Scientist: The target is glutamyl-tRNA amidotransferase from Burkholderia ubonensis.

Target sequence: MTTLIERIRQDALAARKARETEKGTFLITLLAEAAKVGKDDGNRESTDAEVTAVIKKFIKNTDETLRALGDKAPESRARLEAELAILQAYLPRQATEDEVRASVARYVAELLERNPKQMGVVMGKLNAEFDGNFDKGLASKLVKEALAG

Starting nanobody: QVQLQESGGGLVAAGGSLRLSCAASGNIDRFISLGWYRQAPGKERELVASIIGYNITHYADSVKGRFTISRDNAKNTVYLAMASLKPEDTAVYYCAARELDLSGSSRRWGVKYVYWGQGTQVTVSS

This is the structural model for those sequences.
């Protein structure tokens, strides 16, 4: 079974061999940041959970940059979009905000009573549907709002 | 080559809803992003909504909260659900897909190909 950091390493090497220079450079940068976590904590290999957290941080920072660019600098936009697509491929598919909203509305409509004590029931249904692959902070906010209303 | 075909346009009263579909002739998993653009008469084409990879969605400020982009990889289709339509939304709507050029260092990292559909007219009457 291949660790997540080893997958990134293998993909960086493959990109270099295929002469995909910018992809290779990007993945080497990601690999260095991912490896630093374990190296700085006892000079060990980073765990899949730690590497996942680094990938999510890269996604967040890259998306913030892309949103700030708007329609400006089309080459930079294209590069950032490619980076986001590559990063997402290392993670399980995350539910979109719209998917979470739709599921919250459906699960709340299925309740016999709408009260704040039902929060755990709805969050449990969301977790079962998405296998935990959703923004839990967003979901809890949406559920709280729907149960109050 | 990939072909994109829009459908679902038409005439609708203000406040109404439409759902645009964009069917691809090939597997949409290979695209780094999929999106909807629109062009009103006498204006430049503008981005309406995009989905980057599988999960990241961006919307123009003018459509936030009213429009929703989604993709169905099994059907090779991208959708734009449009609600609370306004006369200002009147335009030809184009589906677009961007493919990453991974062929090496012949050029800088970037989109090598952008595929466009033929467009579908959306007209919102007062």
């Amino acid at each position: 079974m291949t660790t997540l950091i080893e997958r990134i390493r293998q993909d960086a090497l493959a990109a270099r061999k295929a002469r995909e220079t910018e992809k290779g450079t990007f993945l080497i940068t990601l690999l260095a940041e991912a490896a630093k976590v374990g190296k700085d904590d006892g000079n060990r290999e980073s765990t899949d959970a730690e590497v996942t957290a680094v990938i999510k941080k890269f996604i967040k920072n890259t998306d913030e940059t892309l949103r700030a660019l708007g329609d400006k600098a089309p080459e930079s936009r294209a590069r950032l979009e490619a980076e986001l697509a590559i990063l997402q491929a290392y993670l399980p598919r995350q539910a979109t905000e719209d998917e979470v909203r739709a599921s919250v509305a459906r699960y709340v409509a299925e309740l016999l009573e709408r009260n704040p004590k039902q929060m755990g029931v709805v969050m449990g249904k969301l977790n079962a549907e998405f296998d935990g692959n959703f923004d839990k902070g967003l979901a809890s906010k949406l559920v709280k709002e729907a149960l109050a209303g | 080559q990939v072909q994109l075909q829009e459908s679902g346009g038409g005439l609708v009263a203000a406040g109404g809803s439409l759902r645009l579909s964009c069917a691809a002739s090939g597997n949409i998993d290979r695209f780094i992003s999929l999106g909807w653009y629109r062009q009103a008469p006498g204006k430049e084409r503008e981005l309406v909504a995009s989905i980057i990879g599988y999960n990241i969605t961006h919307y123009a400020d003018s459509v936030k909260g009213r429009f929703t982009i989604s993709r169905d990889n099994a059907k090779n289709t991208v959708y734009l659900a449009m609600a609370s339509l306004k006369p200002e939304d009147t335009a030809v709507y184009y589906c677009a897909a961007r493919e990453l050029d991974l062929s090496g260092s012949s050029r800088r990292w970037g989109v090598k190909y952008v595929y466009w559909g033929q467009g579908t007219q959306v007209t919102v009457s007062s």

Every structure and binding outcome here comes from prediction rather than measurement.

What's the binding outcome of the nanobody's Gly104 to Glu?

Colleague: A predicted reduction, so the starting nanobody remains the working design. This CDR3 glycine grazes target Ala18, Arg19 and Glu20, and the candidate has no reliable pose. Lost flexibility or repulsion from Glu20 may be responsible.

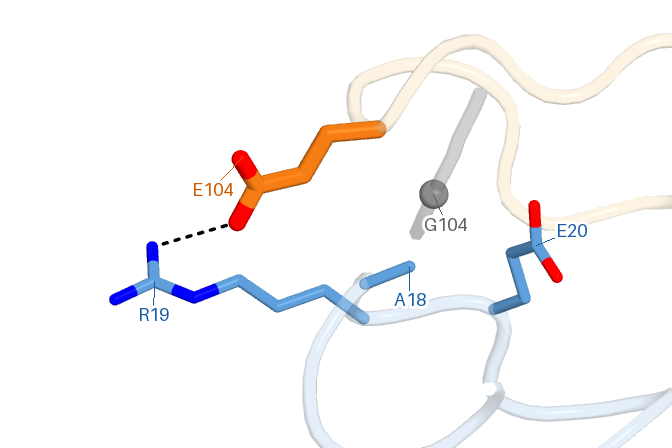
Gly104 to Glu, with the old residue gray, the new one orange, and target Ala18, Arg19 and Glu20 blue. Throughout, dashed lines are the polar contacts of just the one model drawn; the text follows the consensus of the predictions, so the two can differ.

Scientist: Is Ile32 to Phe with Ile52 to Phe deleterious or advantageous?

Colleague: Strongly deleterious, as modelled. Ile32 in CDR1 rests against target Glu81, Ala82 and Ala85, while Ile52 in CDR2 meets Glu81 and Leu84. No dependable pose emerges, perhaps because one or both rings crowd that helix.

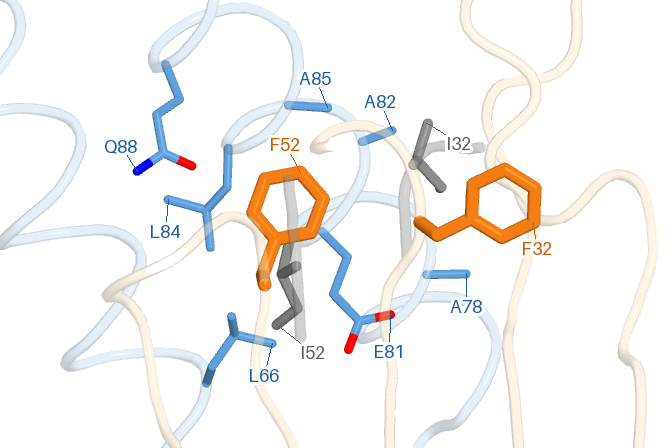
Ile32 to Phe and Ile52 to Phe beside target Glu81, Ala82, Leu84 and Ala85.

Scientist: Tell me plainly whether Ser106 to Glu with Trp109 to Phe helps or harms.

Colleague: It harms predicted binding and leaves the pose uncertain. In CDR3, Trp109 lies against target Glu22, Lys23, Arg79, Ala82, Glu83 and Ile86, while Ser106 has no lasting contact. Either the smaller ring or the added charge could be at fault.

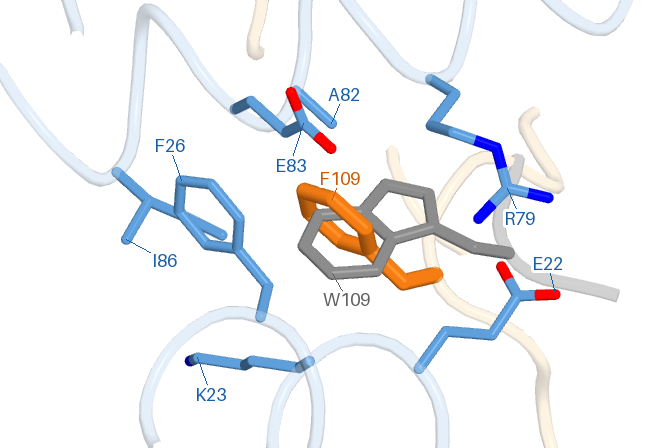
Trp109 to Phe among target Glu22, Lys23, Arg79 and Ile86.

Scientist: What comes of Tyr54 to Phe?

Colleague: No meaningful predicted shift, so tyrosine stays. This CDR2 position loses contact with target Arg93 but keeps its backbone hydrogen bond to Gln88, which needs no side-chain hydroxyl.

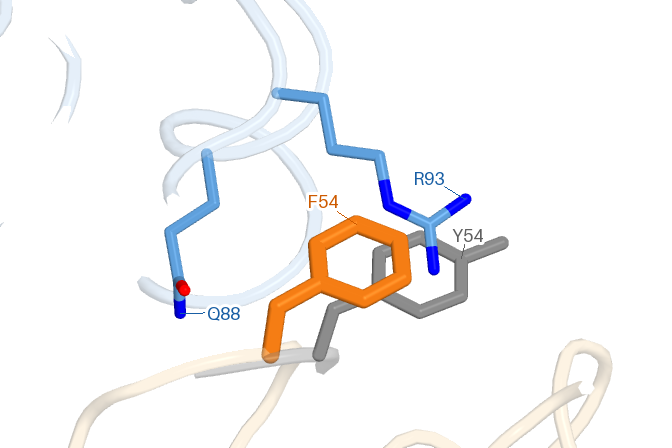
Tyr54 to Phe beside target Gln88 and Arg93.

Scientist: Is Ile56 to Thr a liability or an advantage?

Colleague: A large predicted liability. Ile56 in CDR2 nestles against target Leu84 and Gln88, and the candidate cannot be placed confidently. A smaller, polar side chain probably covers that leucine poorly.

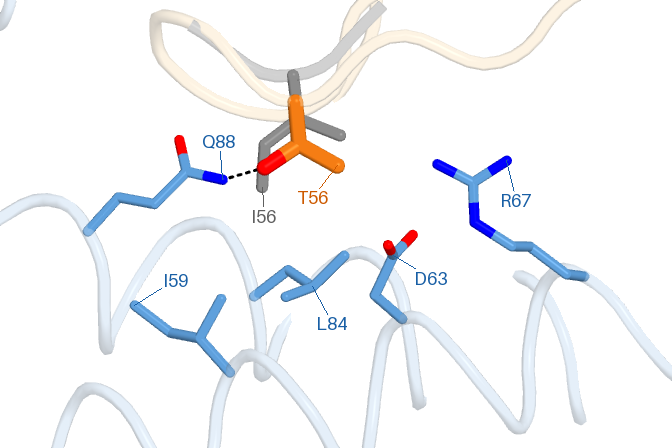
Ile56 to Thr near target Ile59, Leu84 and Gln88.

Scientist: Does Leu102 to Ile help or harm?

Colleague: Neither, by prediction, so leucine stays. This CDR3 residue's contact with target Glu20 fades, and some packing elsewhere is lost. A new salt bridge from binder Arg108 to target Glu75 may compensate.

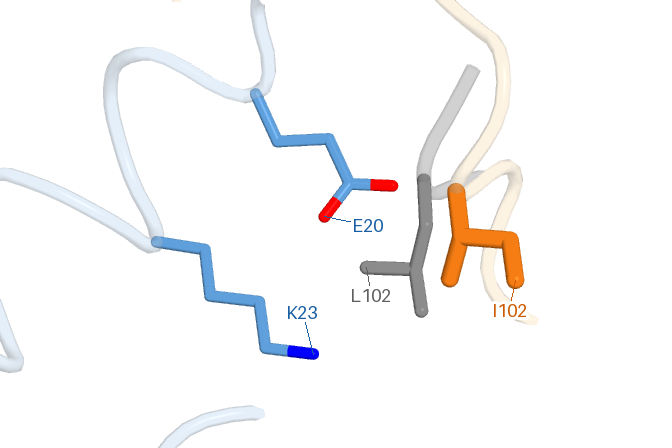
Leu102 to Ile beside target Glu20 and Lys23.

Scientist: What's the outcome of Ser105 to Ala?

Colleague: No real computed change, and it isn't kept. The CDR3 serine only brushes target Arg19 and alanine has no persistent contact, so little seems at stake.

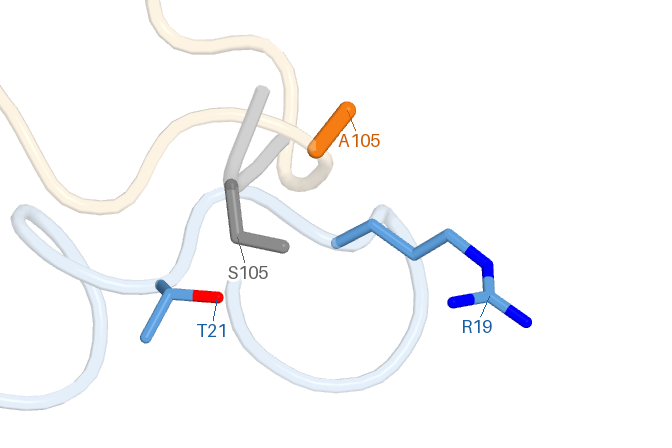
Ser105 to Ala near target Arg19 and Thr21.

Scientist: Is Ile32 to Pro with Trp109 to Leu detrimental or beneficial?

Colleague: It is predicted to be neutral, and neither is retained. Pro32 touches only target Ala85, while Leu109 keeps the backbone bond to Glu22 but loses Ala82 and Glu83. The pose shifts, bringing binder Leu102 onto target Ala82 and Ile86, which may offset those losses.

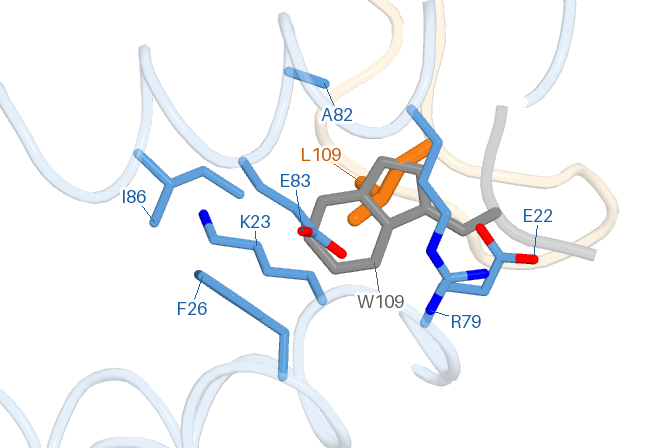
Trp109 to Leu among target Glu22, Lys23, Ala82 and Ile86.

Scientist: Plainly, does Gly53 to Leu with Asn55 to Asp help or harm?

Colleague: It greatly harms modelled binding, with no trustworthy pose. In CDR2, Gly53 skims target Ala85 and Gln88, while Asn55 contacts Gln94 and bonds to Gln88 through its backbone. Leucine may not fit, or aspartate's charge may be unwelcome.

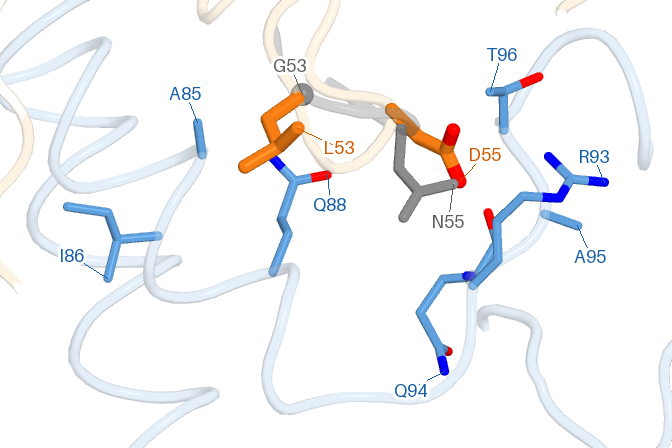
Gly53 to Leu and Asn55 to Asp, overlaid on the earlier pose, near target Ala85, Gln88 and Gln94.

Scientist: What does Asn55 to Phe do to binding?

Colleague: It gives a large predicted improvement, and this candidate becomes the working design. Phe55 preserves the backbone bond to target Gln88 and the Gln94 contact, and now also lies against Gln88. The broad ring plausibly covers those glutamines better. Elsewhere, binder Arg108 gains a salt bridge to target Glu75, while binder Tyr54 and Ile56 lose their packing against Arg93 and Leu84, respectively.

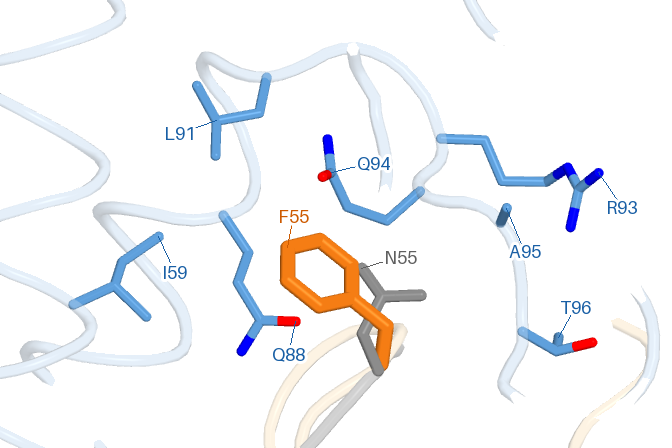
Asn55 to Phe among target Ile59, Gln88, Leu91 and Gln94.

Scientist: Is Phe55 to Thr with Ser106 to Asn advantageous or deleterious?

Colleague: Severely deleterious in the prediction, so Phe55 stays. Threonine adds a hydrogen bond to target Gln88 but gives up packing against it, and Asn106 loses faint contacts with target Thr21 and Glu22. That suggests packing matters more at 55 than an extra bond, though the replacements aren't separated.

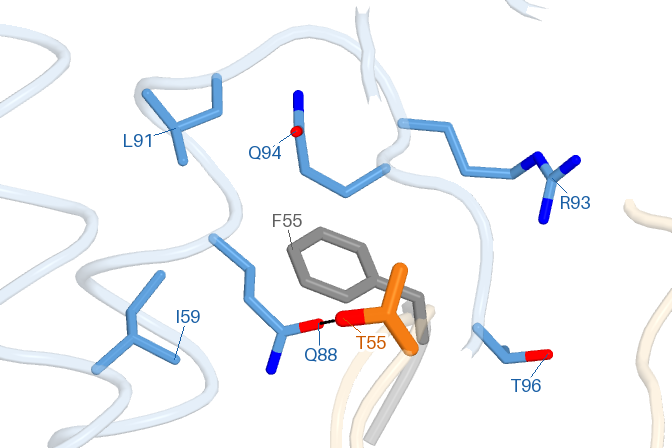
Phe55 to Thr beside target Gln88 and Gln94.

Scientist: Does Gly53 to Pro with Ile56 to Gly help or hurt?

Colleague: It hurts predicted binding badly, and no convincing pose remains. Both original residues only graze the target around Gln88, so contacts explain little. Proline restricts the backbone and glycine loosens it, so CDR2 may change shape.

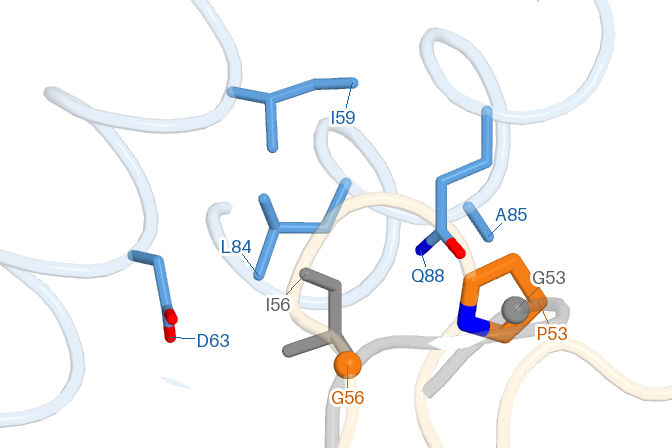
Gly53 to Pro and Ile56 to Gly, overlaid on the earlier pose, near target Leu84, Ala85 and Gln88.

Scientist: What results from Ile32 to Trp with Leu102 to Asp?

Colleague: A large predicted reduction, in a different pose. Position 32 leaves target Glu81, Ala82 and Ala85 for Val54, Lys57 and Phe58, while position 102 leaves Glu20 and just reaches Lys60. Tryptophan's bulk or aspartate's repulsion from Glu20 may disfavor the original site.

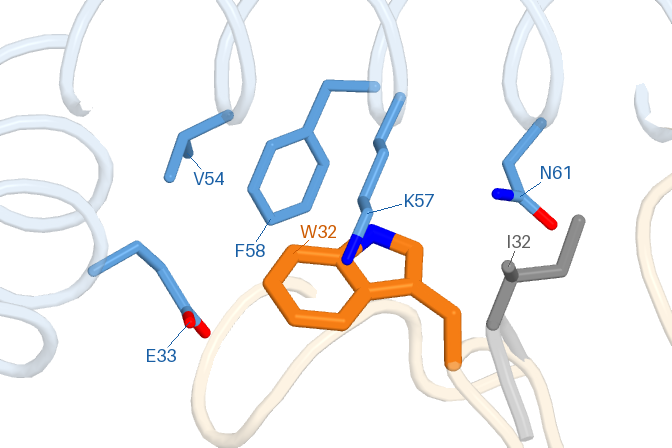
Ile32 to Trp, with the old binder overlaid on the new pose, near target Val54, Lys57 and Phe58.

Scientist: Is Ile52 to Gln with Arg107 to His beneficial or detrimental?

Colleague: Highly detrimental, as computed, with the pose unresolved. Ile52 sits against target Glu81 and Leu84, whereas Arg107 in CDR3 hardly reaches Glu22. Lost hydrophobic packing at 52 is a plausible cause, but it isn't isolated.

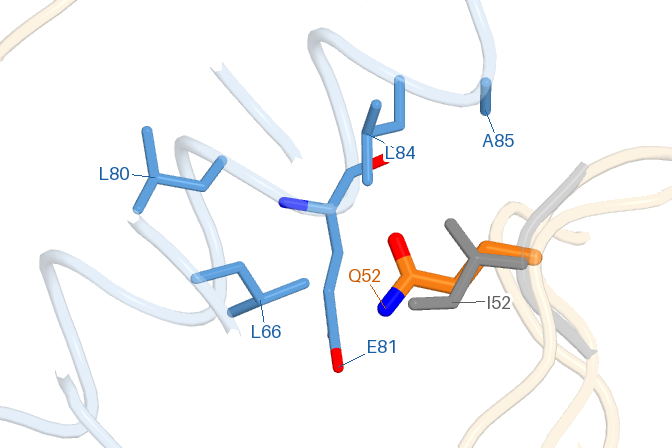
Ile52 to Gln, overlaid on the earlier pose, near target Glu81 and Leu84.

Scientist: Tell me whether Tyr54 to Arg helps or harms.

Colleague: Neither, really, in the prediction, so the working design stands. Arginine keeps the backbone bond to target Gln88 and adds a hydrogen bond to that residue's backbone. As with phenylalanine, the side chain seems to matter little here.

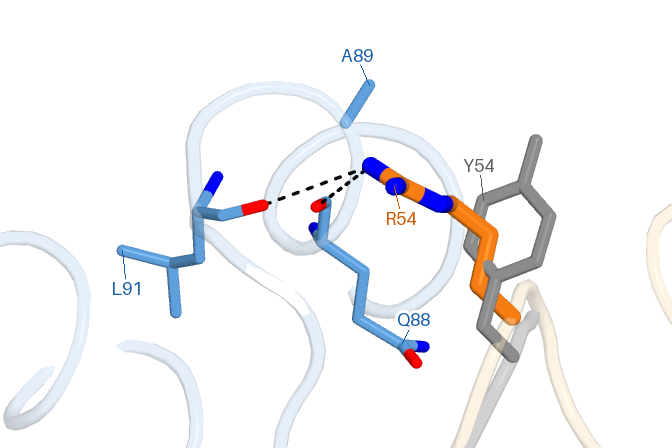
Tyr54 to Arg beside target Gln88, Ala89 and Leu91.

Scientist: What's the binding outcome of Trp109 to Tyr with Val114 to Ile?

Colleague: A predicted improvement, and both enter the working design. Tyr109 retains the backbone bond to target Glu22 and all of tryptophan's packing partners except Phe26, and binder Arg108 gains packing against Glu22. Position 114, also in CDR3, has no stable target contact before or after. The contacts don't clearly explain the gain, and neither replacement can take sole credit.

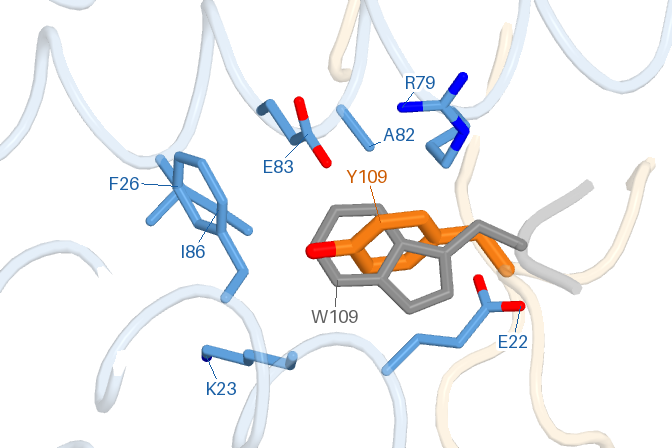
Trp109 to Tyr among target Glu22, Phe26, Arg79 and Ile86.

Scientist: Is Val111 to Thr deleterious or advantageous?

Colleague: Deleterious, as modelled, so valine stays. This CDR3 valine leans on target Glu75, whereas threonine merely brushes Ala78, and binder Tyr109 loses target Ile86. Since the shapes are similar, added polarity may be unsettling the loop's packing.

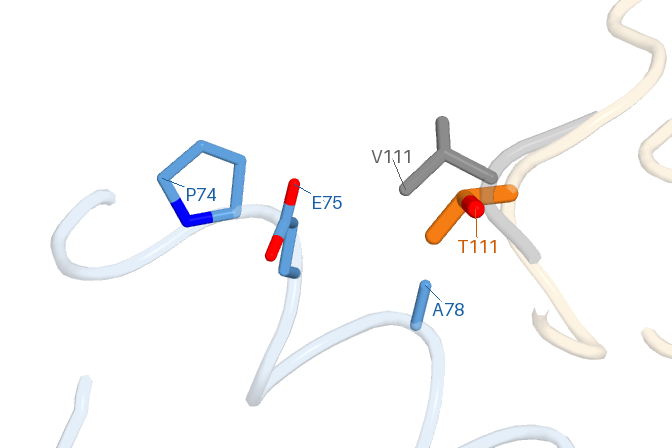
Val111 to Thr near target Pro74, Glu75 and Ala78.

Scientist: Which design is best overall?

Colleague: The one carrying Asn55 to Phe, Trp109 to Tyr and Val114 to Ile. It has a confidently modelled interface and is predicted to bind far better than the start.

Its sequence: QVQLQESGGGLVAAGGSLRLSCAASGNIDRFISLGWYRQAPGKERELVASIIGYFITHYADSVKGRFTISRDNAKNTVYLAMASLKPEDTAVYYCAARELDLSGSSRRYGVKYIYWGQGTQVTVSS

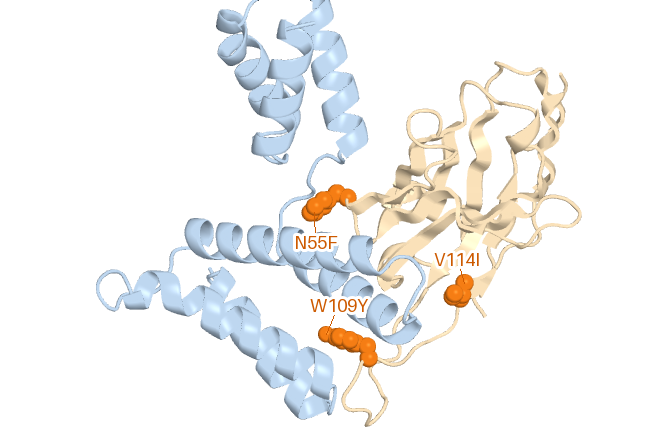
The final complex, with the target pale blue, the binder pale orange and the changed side chains as orange spheres.

Scientist: What does this target want from a binder?

Colleague: The predictions favor hydrophobic packing along the target helix from Glu75 to Gln88. The clearest preference is an aromatic ring at binder position 55, where phenylalanine ends up against target Ile59, Gln88 and Gln94. They also favor keeping isoleucine at 56 and valine at 111 and, on paired evidence only, isoleucine at 32 and 52 and glycine at 53. Position 109 suits a large side chain spanning target Glu22 and that helix, with tyrosine in the best design.

Polar contacts complete the interface. CDR2's backbone bonds to target Gln88 and Arg67, and binder Arg98 and Arg108 pair with target Glu81 and Glu75. Binder positions 54 and 105 tolerate the replacements tried.

The predictions argue against threonine at 56 or 111 and glutamate at 104. Less certainly, they disfavor big rings at 32, bulky or polar replacements at 52, small polar residues at 55, and added acidic residues at 102 or 106.